The residue that gave this site its character was a phenylalanine in the loop just after the target's first strand. The target was the bacterial molybdopterin synthase sulfur carrier subunit, a small protein that carries sulfur for molybdenum cofactor synthesis.

Target sequence: MPNKLKIQYFALLREQRGLDEETVETKAATAEQLYEELVQKHGFGLPTSSLKVAVNDDFADWNAPLNDGDNVVFIPPVAGG

That phenylalanine is F10. Around it lay a greasy patch (V73, I75, P76, V78), a basic residue, R14, and an acidic stretch, D57 and D58. The binder was an antibody Fv, numbered sequentially along each chain.

Starting design, VH and VL: VH: EVQLEQSGAELMKPGASVKISCKATGYLFPFANIEWIKQRPGHSLEWIGEIFQAFGETYYNEKVKGKVTFTADASSNTAYMQLSSLTSEDSAVYYCARSFLSVNYWGQGTTLTVSS VL: DIELTQSPATLSVTPGDSVSLSCRASQSVIKNLHWYQQKSHESPRLLIKYASKLVSGIPSRFSGSGSGTDFTLSINSVETEDFGVYFCQQRQHGTGTFGGGTKLDIK

The predicted pose of the binder on its target:
Amino acid sequence: MPNKLKIQYFALLREQRGLDEETVETKAATAEQLYEELVQKHGFGLPTSSLKVAVNDDFADWNAPLNDGDNVVFIPPVAGG
Amino acid sequence: EVQLEQSGAELMKPGASVKISCKATGYLFPFANIEWIKQRPGHSLEWIGEIFQAFGETYYNEKVKGKVTFTADASSNTAYMQLSSLTSEDSAVYYCARSFLSVNYWGQGTTLTVSS
Amino acid sequence: DIELTQSPATLSVTPGDSVSLSCRASQSVIKNLHWYQQKSHESPRLLIKYASKLVSGIPSRFSGSGSGTDFTLSINSVETEDFGVYFCQQRQHGTGTFGGGTKLDIK
């Protein structure tokens, strides 16, 4: 069964997606698989090595499993900081 | 420990503006949020909005459009909420909170009384 | 807009009782439902996030369950410091909605 996830975007990712948040249905099992899927769909230019990911308001490893209802946040580099 | 300290109680007249502060001590994370919550006596909690200082991004509850403005001062680790054109409906306790990245801290609340 | 209905509005118990508080959403929030405690004249405190995840530092007598539209906060063997008001909050839809609260009173 696909998971229904809430995704939040900031900075460059928000600009590239054209949304600050969305809900998606996906069979991606990990944060990395999810991000790769989104890169294919939307053309994100940032590699995972330049990002941090949070799942349900905690920092997560890119190989962390995703579950239905998870809130996923991709955190790009901070401007000026 | 991280704490959020809010400015003191305010007694204001209708039509005025007020600015409530929320100072973070031990502020460790530049892209953490500060959110603002309203609670009128005998009512539930109402989310007003949030600021992500590191990205310069603010988000407001649609119901407060035009009434509320968030700002922040990185050098003092202080976030601000300004309320304009005060009415008696603005009389409430206002909380700042921090809930992103495994941290849930609430300020002590700032009581605003708008008396005609 | 999504509504959260908490029941009962008030629950009177004796310390040592076990209780369950209900939160029902008008549409599915999947697991994006969070529980707060607010004691008189204090700020809210987060107890449970994402339906069932106990927040660090919160006593293990608190637990949460449910998914979709029906959620329960359970307190096993209520202690005197547990009296207060309990709010649920959803963050799946829009700006995040709070329920009306359940007051837990001493009998």

In the starting design, VH F52 and VH F55 packed on F10, VH E57 formed a salt bridge with R14, and VL K49 and VL K53 did the same with D58. Binder residues carry a chain label here; unlabelled ones belong to the target. Every structure and every binding effect below, however plausible, was computed, and none was measured.

### Design 1: VL K31S

VL K31, in CDR-L1, made only slight contact with D68. The K31S replacement within the binding region was predicted to disfavor binding strongly, so the starting design remained the current lead. The model found no settled placement for S31. Losing a positive charge near an acidic residue may have contributed.

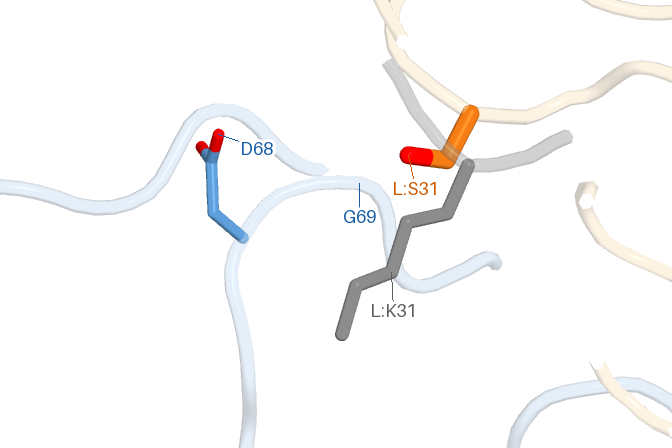
VL K31S near D68 and G69, with the old side chain in gray, the new one in orange and the target in blue. Dashes in these pictures mark polar contacts in a single prediction; the description keeps to bonds found in a majority of the models.

### Design 2: VH S99D with VL K49R

VH S99, in CDR-H3, lightly touched D57, while VL K49, a framework residue, formed a salt bridge with D58. Here the paired replacements were predicted to lower binding greatly, and the lead stayed put. Neither new residue had a reliable position. D99 would have brought negative charge towards D57, a possible cause, but the pair was never separated.

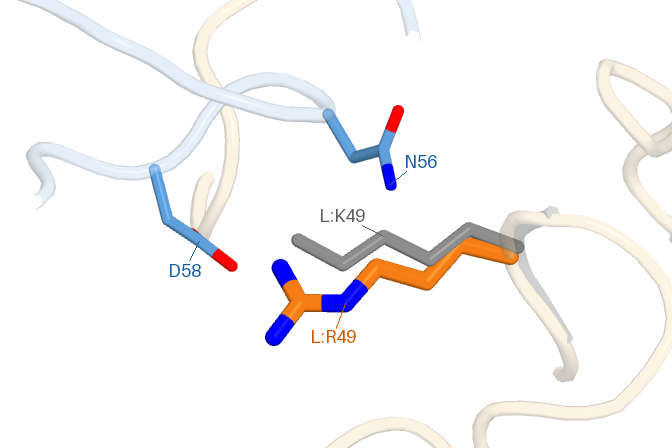
VL K49R laid onto the earlier design's pose, near N56 and D58.

### Design 3: VH F31N

VH F31, in CDR-H1, packed on I75. Once F31N was made, the predicted interaction with the target was undermined, and the lead was kept. N31 held no steady contact with the target. The likely reason is that a small polar side chain is a poor partner for greasy I75.

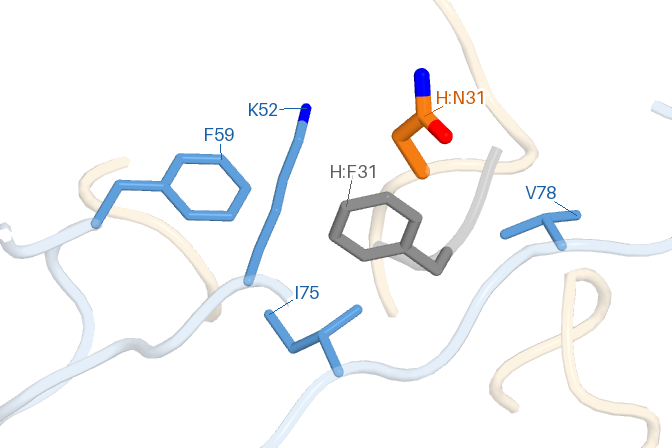
VH F31N, with K52, F59, I75 and V78 of the target.

### Design 4: VH F55Y with VL Q92M

VH F55, in CDR-H2, packed on F10, P76 and V78; VL Q92, in CDR-L3, brushed K6 and T23. Our calculations indicated that the two replacements together favored complex formation, and this design became the current lead. Y55 kept its predecessor's contacts, added A11, and used its side chain to hydrogen-bond to the backbone of P76. M92 packed on K6. Tyrosine probably suited the spot by keeping the ring and adding a hydroxyl, though M92 may share the credit.

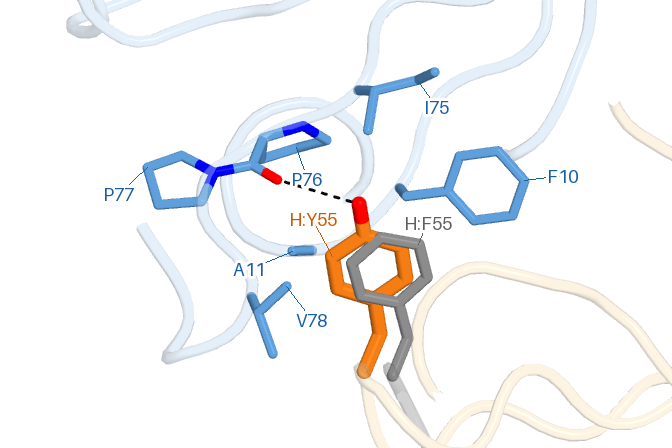
VH F55Y, with F10, A11, I75, P76, P77 and V78 of the target.

### Design 5: VL I30L

VL I30, in CDR-L1, packed on K4, D68 and G69. Following I30L, the complex was predicted to be more stable, and the replacement was carried forward. L30 held K4 and G69 but gave up D68. Nearby, VL M92 gained packing on T23 and a backbone hydrogen bond to K6, while VL K31 lost its packing on D70. With gains and losses both present, the contacts did not clearly explain the improvement.

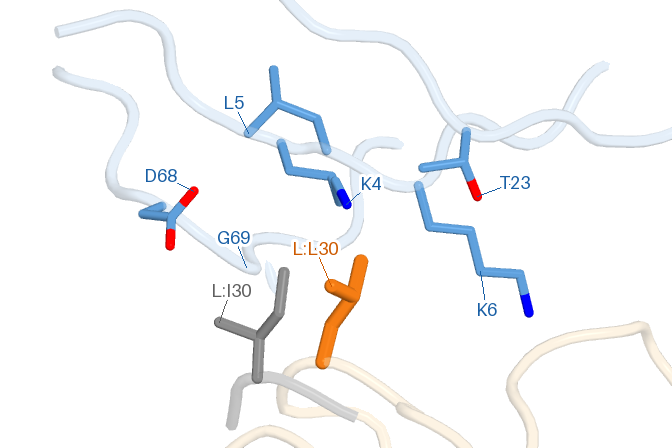
VL I30L, with K4, L5, K6, T23, D68 and G69 of the target.

### Design 6: VH P30I and F31Y with VL H93Q

VH P30 had no steady contact, VH F31 packed on I75 and V78, and VL H93 lightly touched E21. These three replacements within the binding region were predicted to favor binding, and the design became the current lead. Y31 held both of its predecessor's partners, I30 lightly met V78, and Q93 touched E21 much as before. VL K49 also gained a salt bridge with D57. Tyrosine plausibly worked because it kept an aromatic ring on the greasy patch, but the gain belonged to the trio.

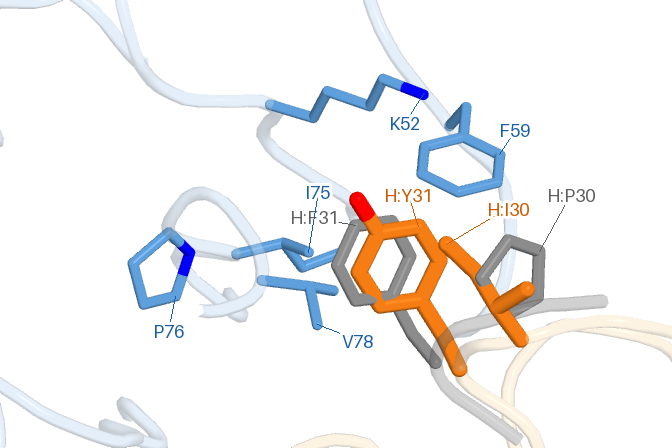
VH P30I and F31Y, with K52, F59, I75, P76 and V78 of the target.

### Design 7: VH V103P with VL V55L and G94S

VH V103 and VL V55 had no steady contacts; VL G94 made a backbone hydrogen bond to E21. Here the three replacements were predicted to keep binding about steady, and the lead was not changed. S94 lost that hydrogen bond and only grazed E21. VH F100 gained packing on the target's A54 and D57 but lost F10. These shifts may simply have offset one another.

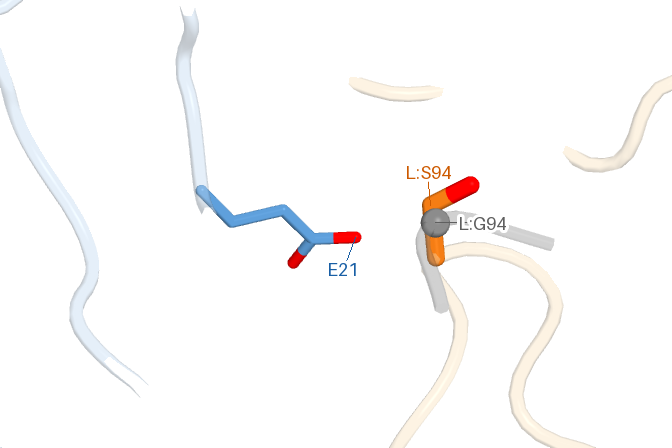
VL G94S beside E21.

### Design 8: VH F52E and S99G

VH F52, in CDR-H2, packed on F10, and VH S99 lightly touched D57. Once both replacements were made, the predicted interaction was severely undermined, and the lead held. E52 did form a salt bridge with R14, but its packing on F10 was gone, as was that of VH E57. A charged side chain is a poor substitute for a ring against F10, which probably mattered, although S99G came along too.

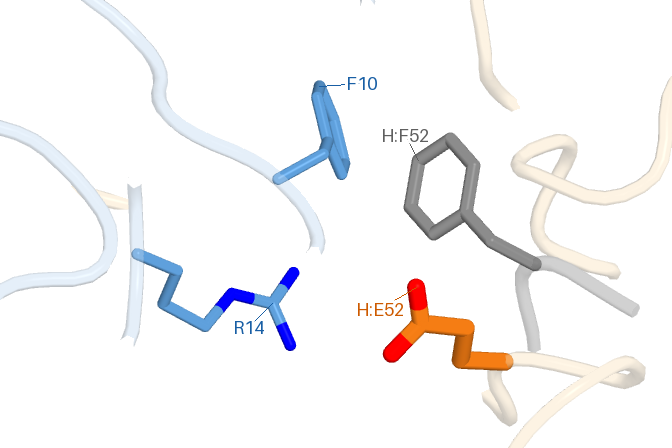
VH F52E, with F10 and R14 of the target.

### Design 9: VH Y31M and F100M with VL N32H

VH Y31 packed on I75 and V78, VH F100 on F10 and V73, and VL N32 lightly touched K6 and N71. Our calculations indicated that the trio strongly disfavored complex formation, so the lead stood. M31 exchanged V78 for F10, M100 kept its partners, and H32 even gained a side-chain hydrogen bond to the backbone of G69. Elsewhere, VL K49 lost its salt bridge with D57. Flexible methionines may have been weaker partners than aromatic rings, but the bundle hides which change did the damage.

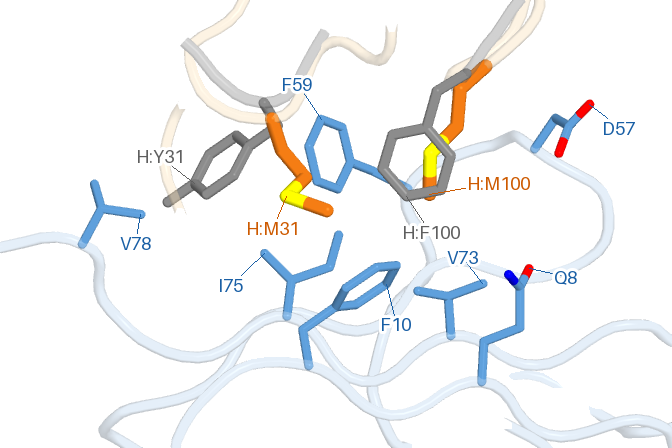
VH Y31M and F100M, with Q8, F10, D57, F59, V73, I75 and V78 of the target.

### Design 10: VH Y31T and Y55I

VH Y31 packed on I75 and V78. VH Y55 packed on F10, A11 and P76, and its side chain hydrogen-bonded to the backbone of P76. Following these replacements, the complex was predicted to be far less stable, and neither was kept. The model gave no dependable position for T31 or I55. Two aromatic rings had been removed at once, which is the likeliest reason.

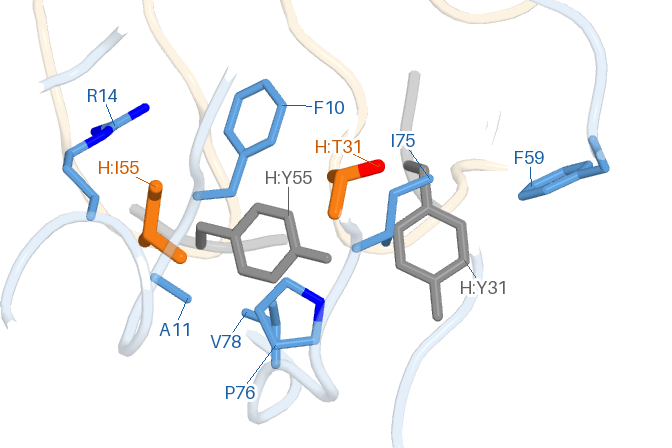
VH Y31T and Y55I, with F10, A11, R14, F59, I75, P76 and V78 of the target.

### Design 11: VH V103P with VL T95Q and G96S

None of the three original residues had a steady contact with the target. The replacements, made within the binding region, were together predicted to favor binding, and this design became the current lead. The new residues made no steady contact either. Nearby, VL N32 gained packing on K6 and a hydrogen bond to it, while VL M92 lost its backbone hydrogen bond to the same residue. Any benefit was probably indirect, and the contacts do not settle its source.

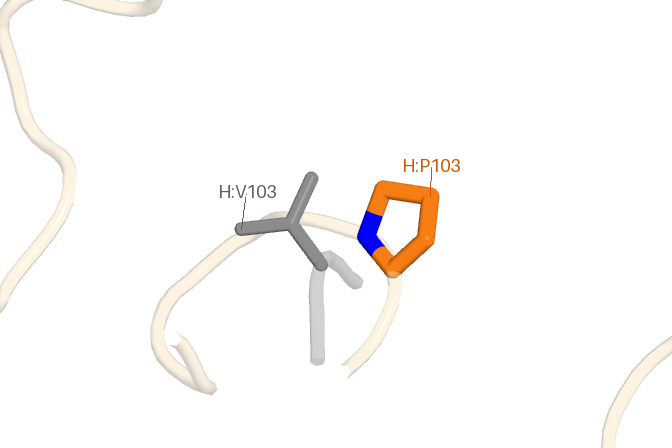
VH V103P, with no target residue close enough to be drawn.

### Design 12: VL N32F

VL N32, in CDR-L1, packed on K6 and hydrogen-bonded to it. Here N32F was predicted to lower binding greatly, and N32 was retained. F32 packed on K6, G69, D70 and N71, but the hydrogen bond was gone. VL L30 also lost L5, and VL M92 lost K6. The bulky ring may have crowded its neighbors out of place.

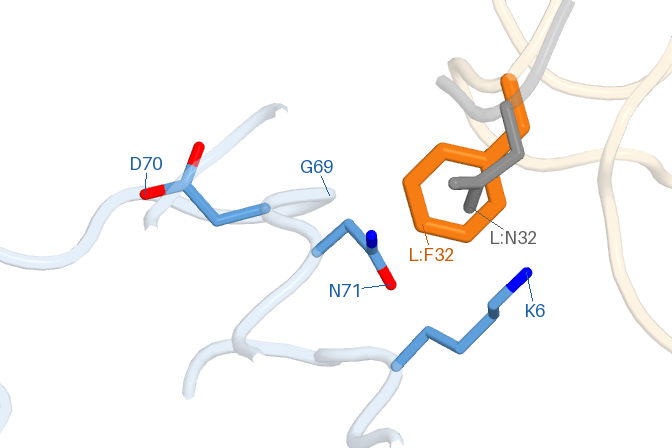
VL N32F, with K6, G69, D70 and N71 of the target.

### Design 13: VH S99G with VL Q93N

VH S99 lightly touched D57, and VL Q93 made a backbone hydrogen bond to E21. Once both replacements were made, the predicted interaction was preserved at about the level of the lead, which was left unchanged. G99 still grazed D57, and N93 kept the hydrogen bond. That fits a contact made by the backbone, which depends less on the side chain.

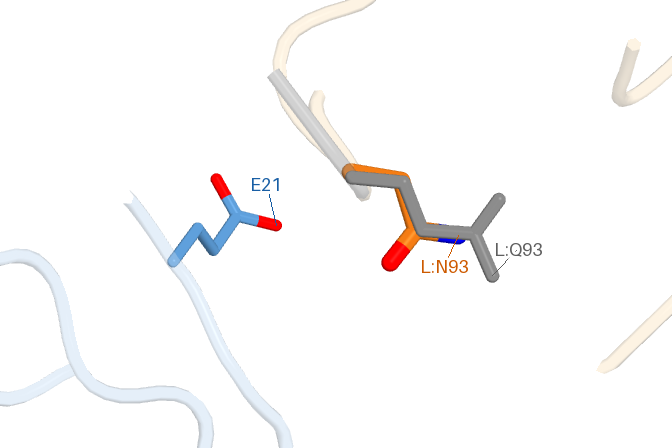
VL Q93N beside E21.

### Design 14: VH Y31L, F52M and S102Y

VH Y31 packed on I75 and V78, VH F52 on F10, and VH S102 lightly touched D57. Our calculations indicated that this trio strongly disfavored complex formation, and the lead remained. No reliable placement emerged for any of the new residues. Two rings were lost and a bulky one was added at position 102; either could have hurt.

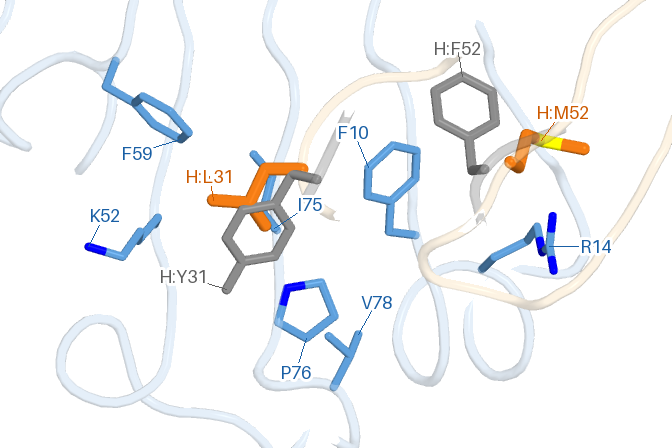
VH Y31L and F52M, with F10, R14, K52, F59, I75, P76 and V78 of the target.

### Design 15: VH F100M and S102R

VH F100 packed on V73, and VH S102 lightly touched D57. Following the two replacements, the complex was predicted to be far less stable, so they were dropped. M100 lost V73 and only grazed F10 and D57. R102 touched D57 no more firmly than serine had, though VL R91 gained a salt bridge there. The lost aromatic packing is a plausible cause, but not an isolated one.

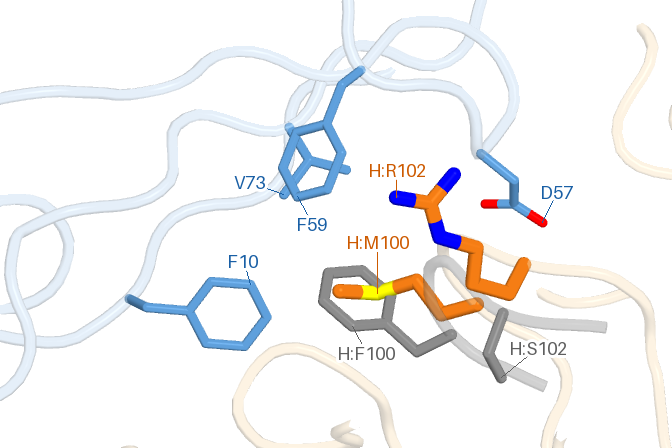
VH F100M and S102R, with F10, D57, F59 and V73 of the target.

### Design 16: VH F52Y and F100L with VL G94E

VH F52 packed on F10, VH F100 on V73, and VL G94 made a backbone hydrogen bond to E21. The three replacements within the binding region were predicted to disfavor binding, and the lead was kept. Y52 still packed on F10, but L100 moved from V73 to D57. E94 lost the hydrogen bond and sat close to D20, where like charges probably repelled.

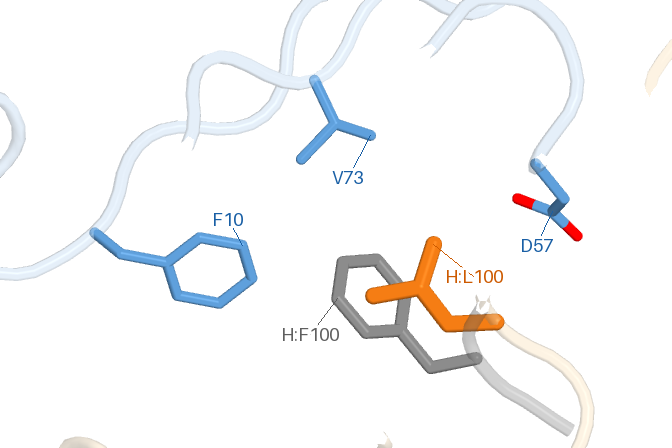
VH F100L, with F10, D57 and V73 of the target.

### The overall best

The best design was the one reached with VH V103P, VL T95Q and VL G96S, on top of the earlier gains. It was predicted to bind far better than the starting design.

Final design, VH and VL: VH: EVQLEQSGAELMKPGASVKISCKATGYLFIYANIEWIKQRPGHSLEWIGEIFQAYGETYYNEKVKGKVTFTADASSNTAYMQLSSLTSEDSAVYYCARSFLSPNYWGQGTTLTVSS VL: DIELTQSPATLSVTPGDSVSLSCRASQSVLKNLHWYQQKSHESPRLLIKYASKLVSGIPSRFSGSGSGTDFTLSINSVETEDFGVYFCQQRMQGQSTFGGGTKLDIK

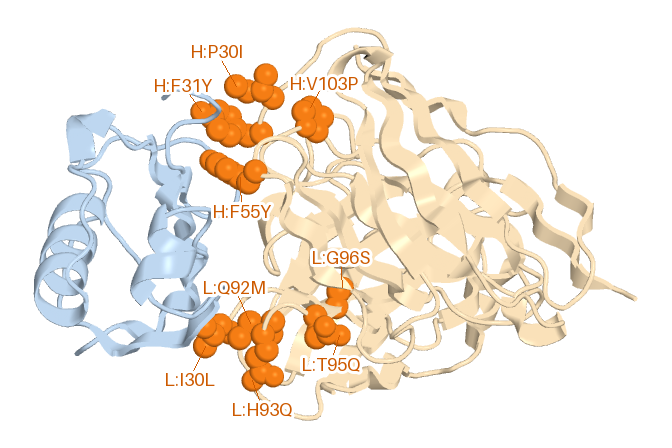
The whole final complex, with the target in pale blue, the binder in pale orange, and the side chains that differ from the start as orange spheres.

### What this target wants from a binder

The predictions favored aromatic rings from VH over the greasy patch. Position 31 did well with phenylalanine or tyrosine; asparagine was worse on its own, and methionine, threonine and leucine all appeared in failing combinations. Position 55 favored tyrosine, which joined ring packing to a hydrogen bond with P76. Positions 52 and 100 were best left as phenylalanine, although their replacements were never tested alone.

Charge had to match its surroundings. VH E57 faced R14 and VL K53 faced D58, and neither was ever varied. VL K31 did not tolerate serine. Added acid near D57 or D20 is best avoided, with the caution that both examples came in combinations.

On VL, position 30 favored leucine over isoleucine, and position 32 favored asparagine over phenylalanine. Glycine at position 94 allowed a backbone hydrogen bond to E21. In CDR-H3, small residues at VH 99 and 102 looked safest, since larger ones appeared only in designs that fared far worse.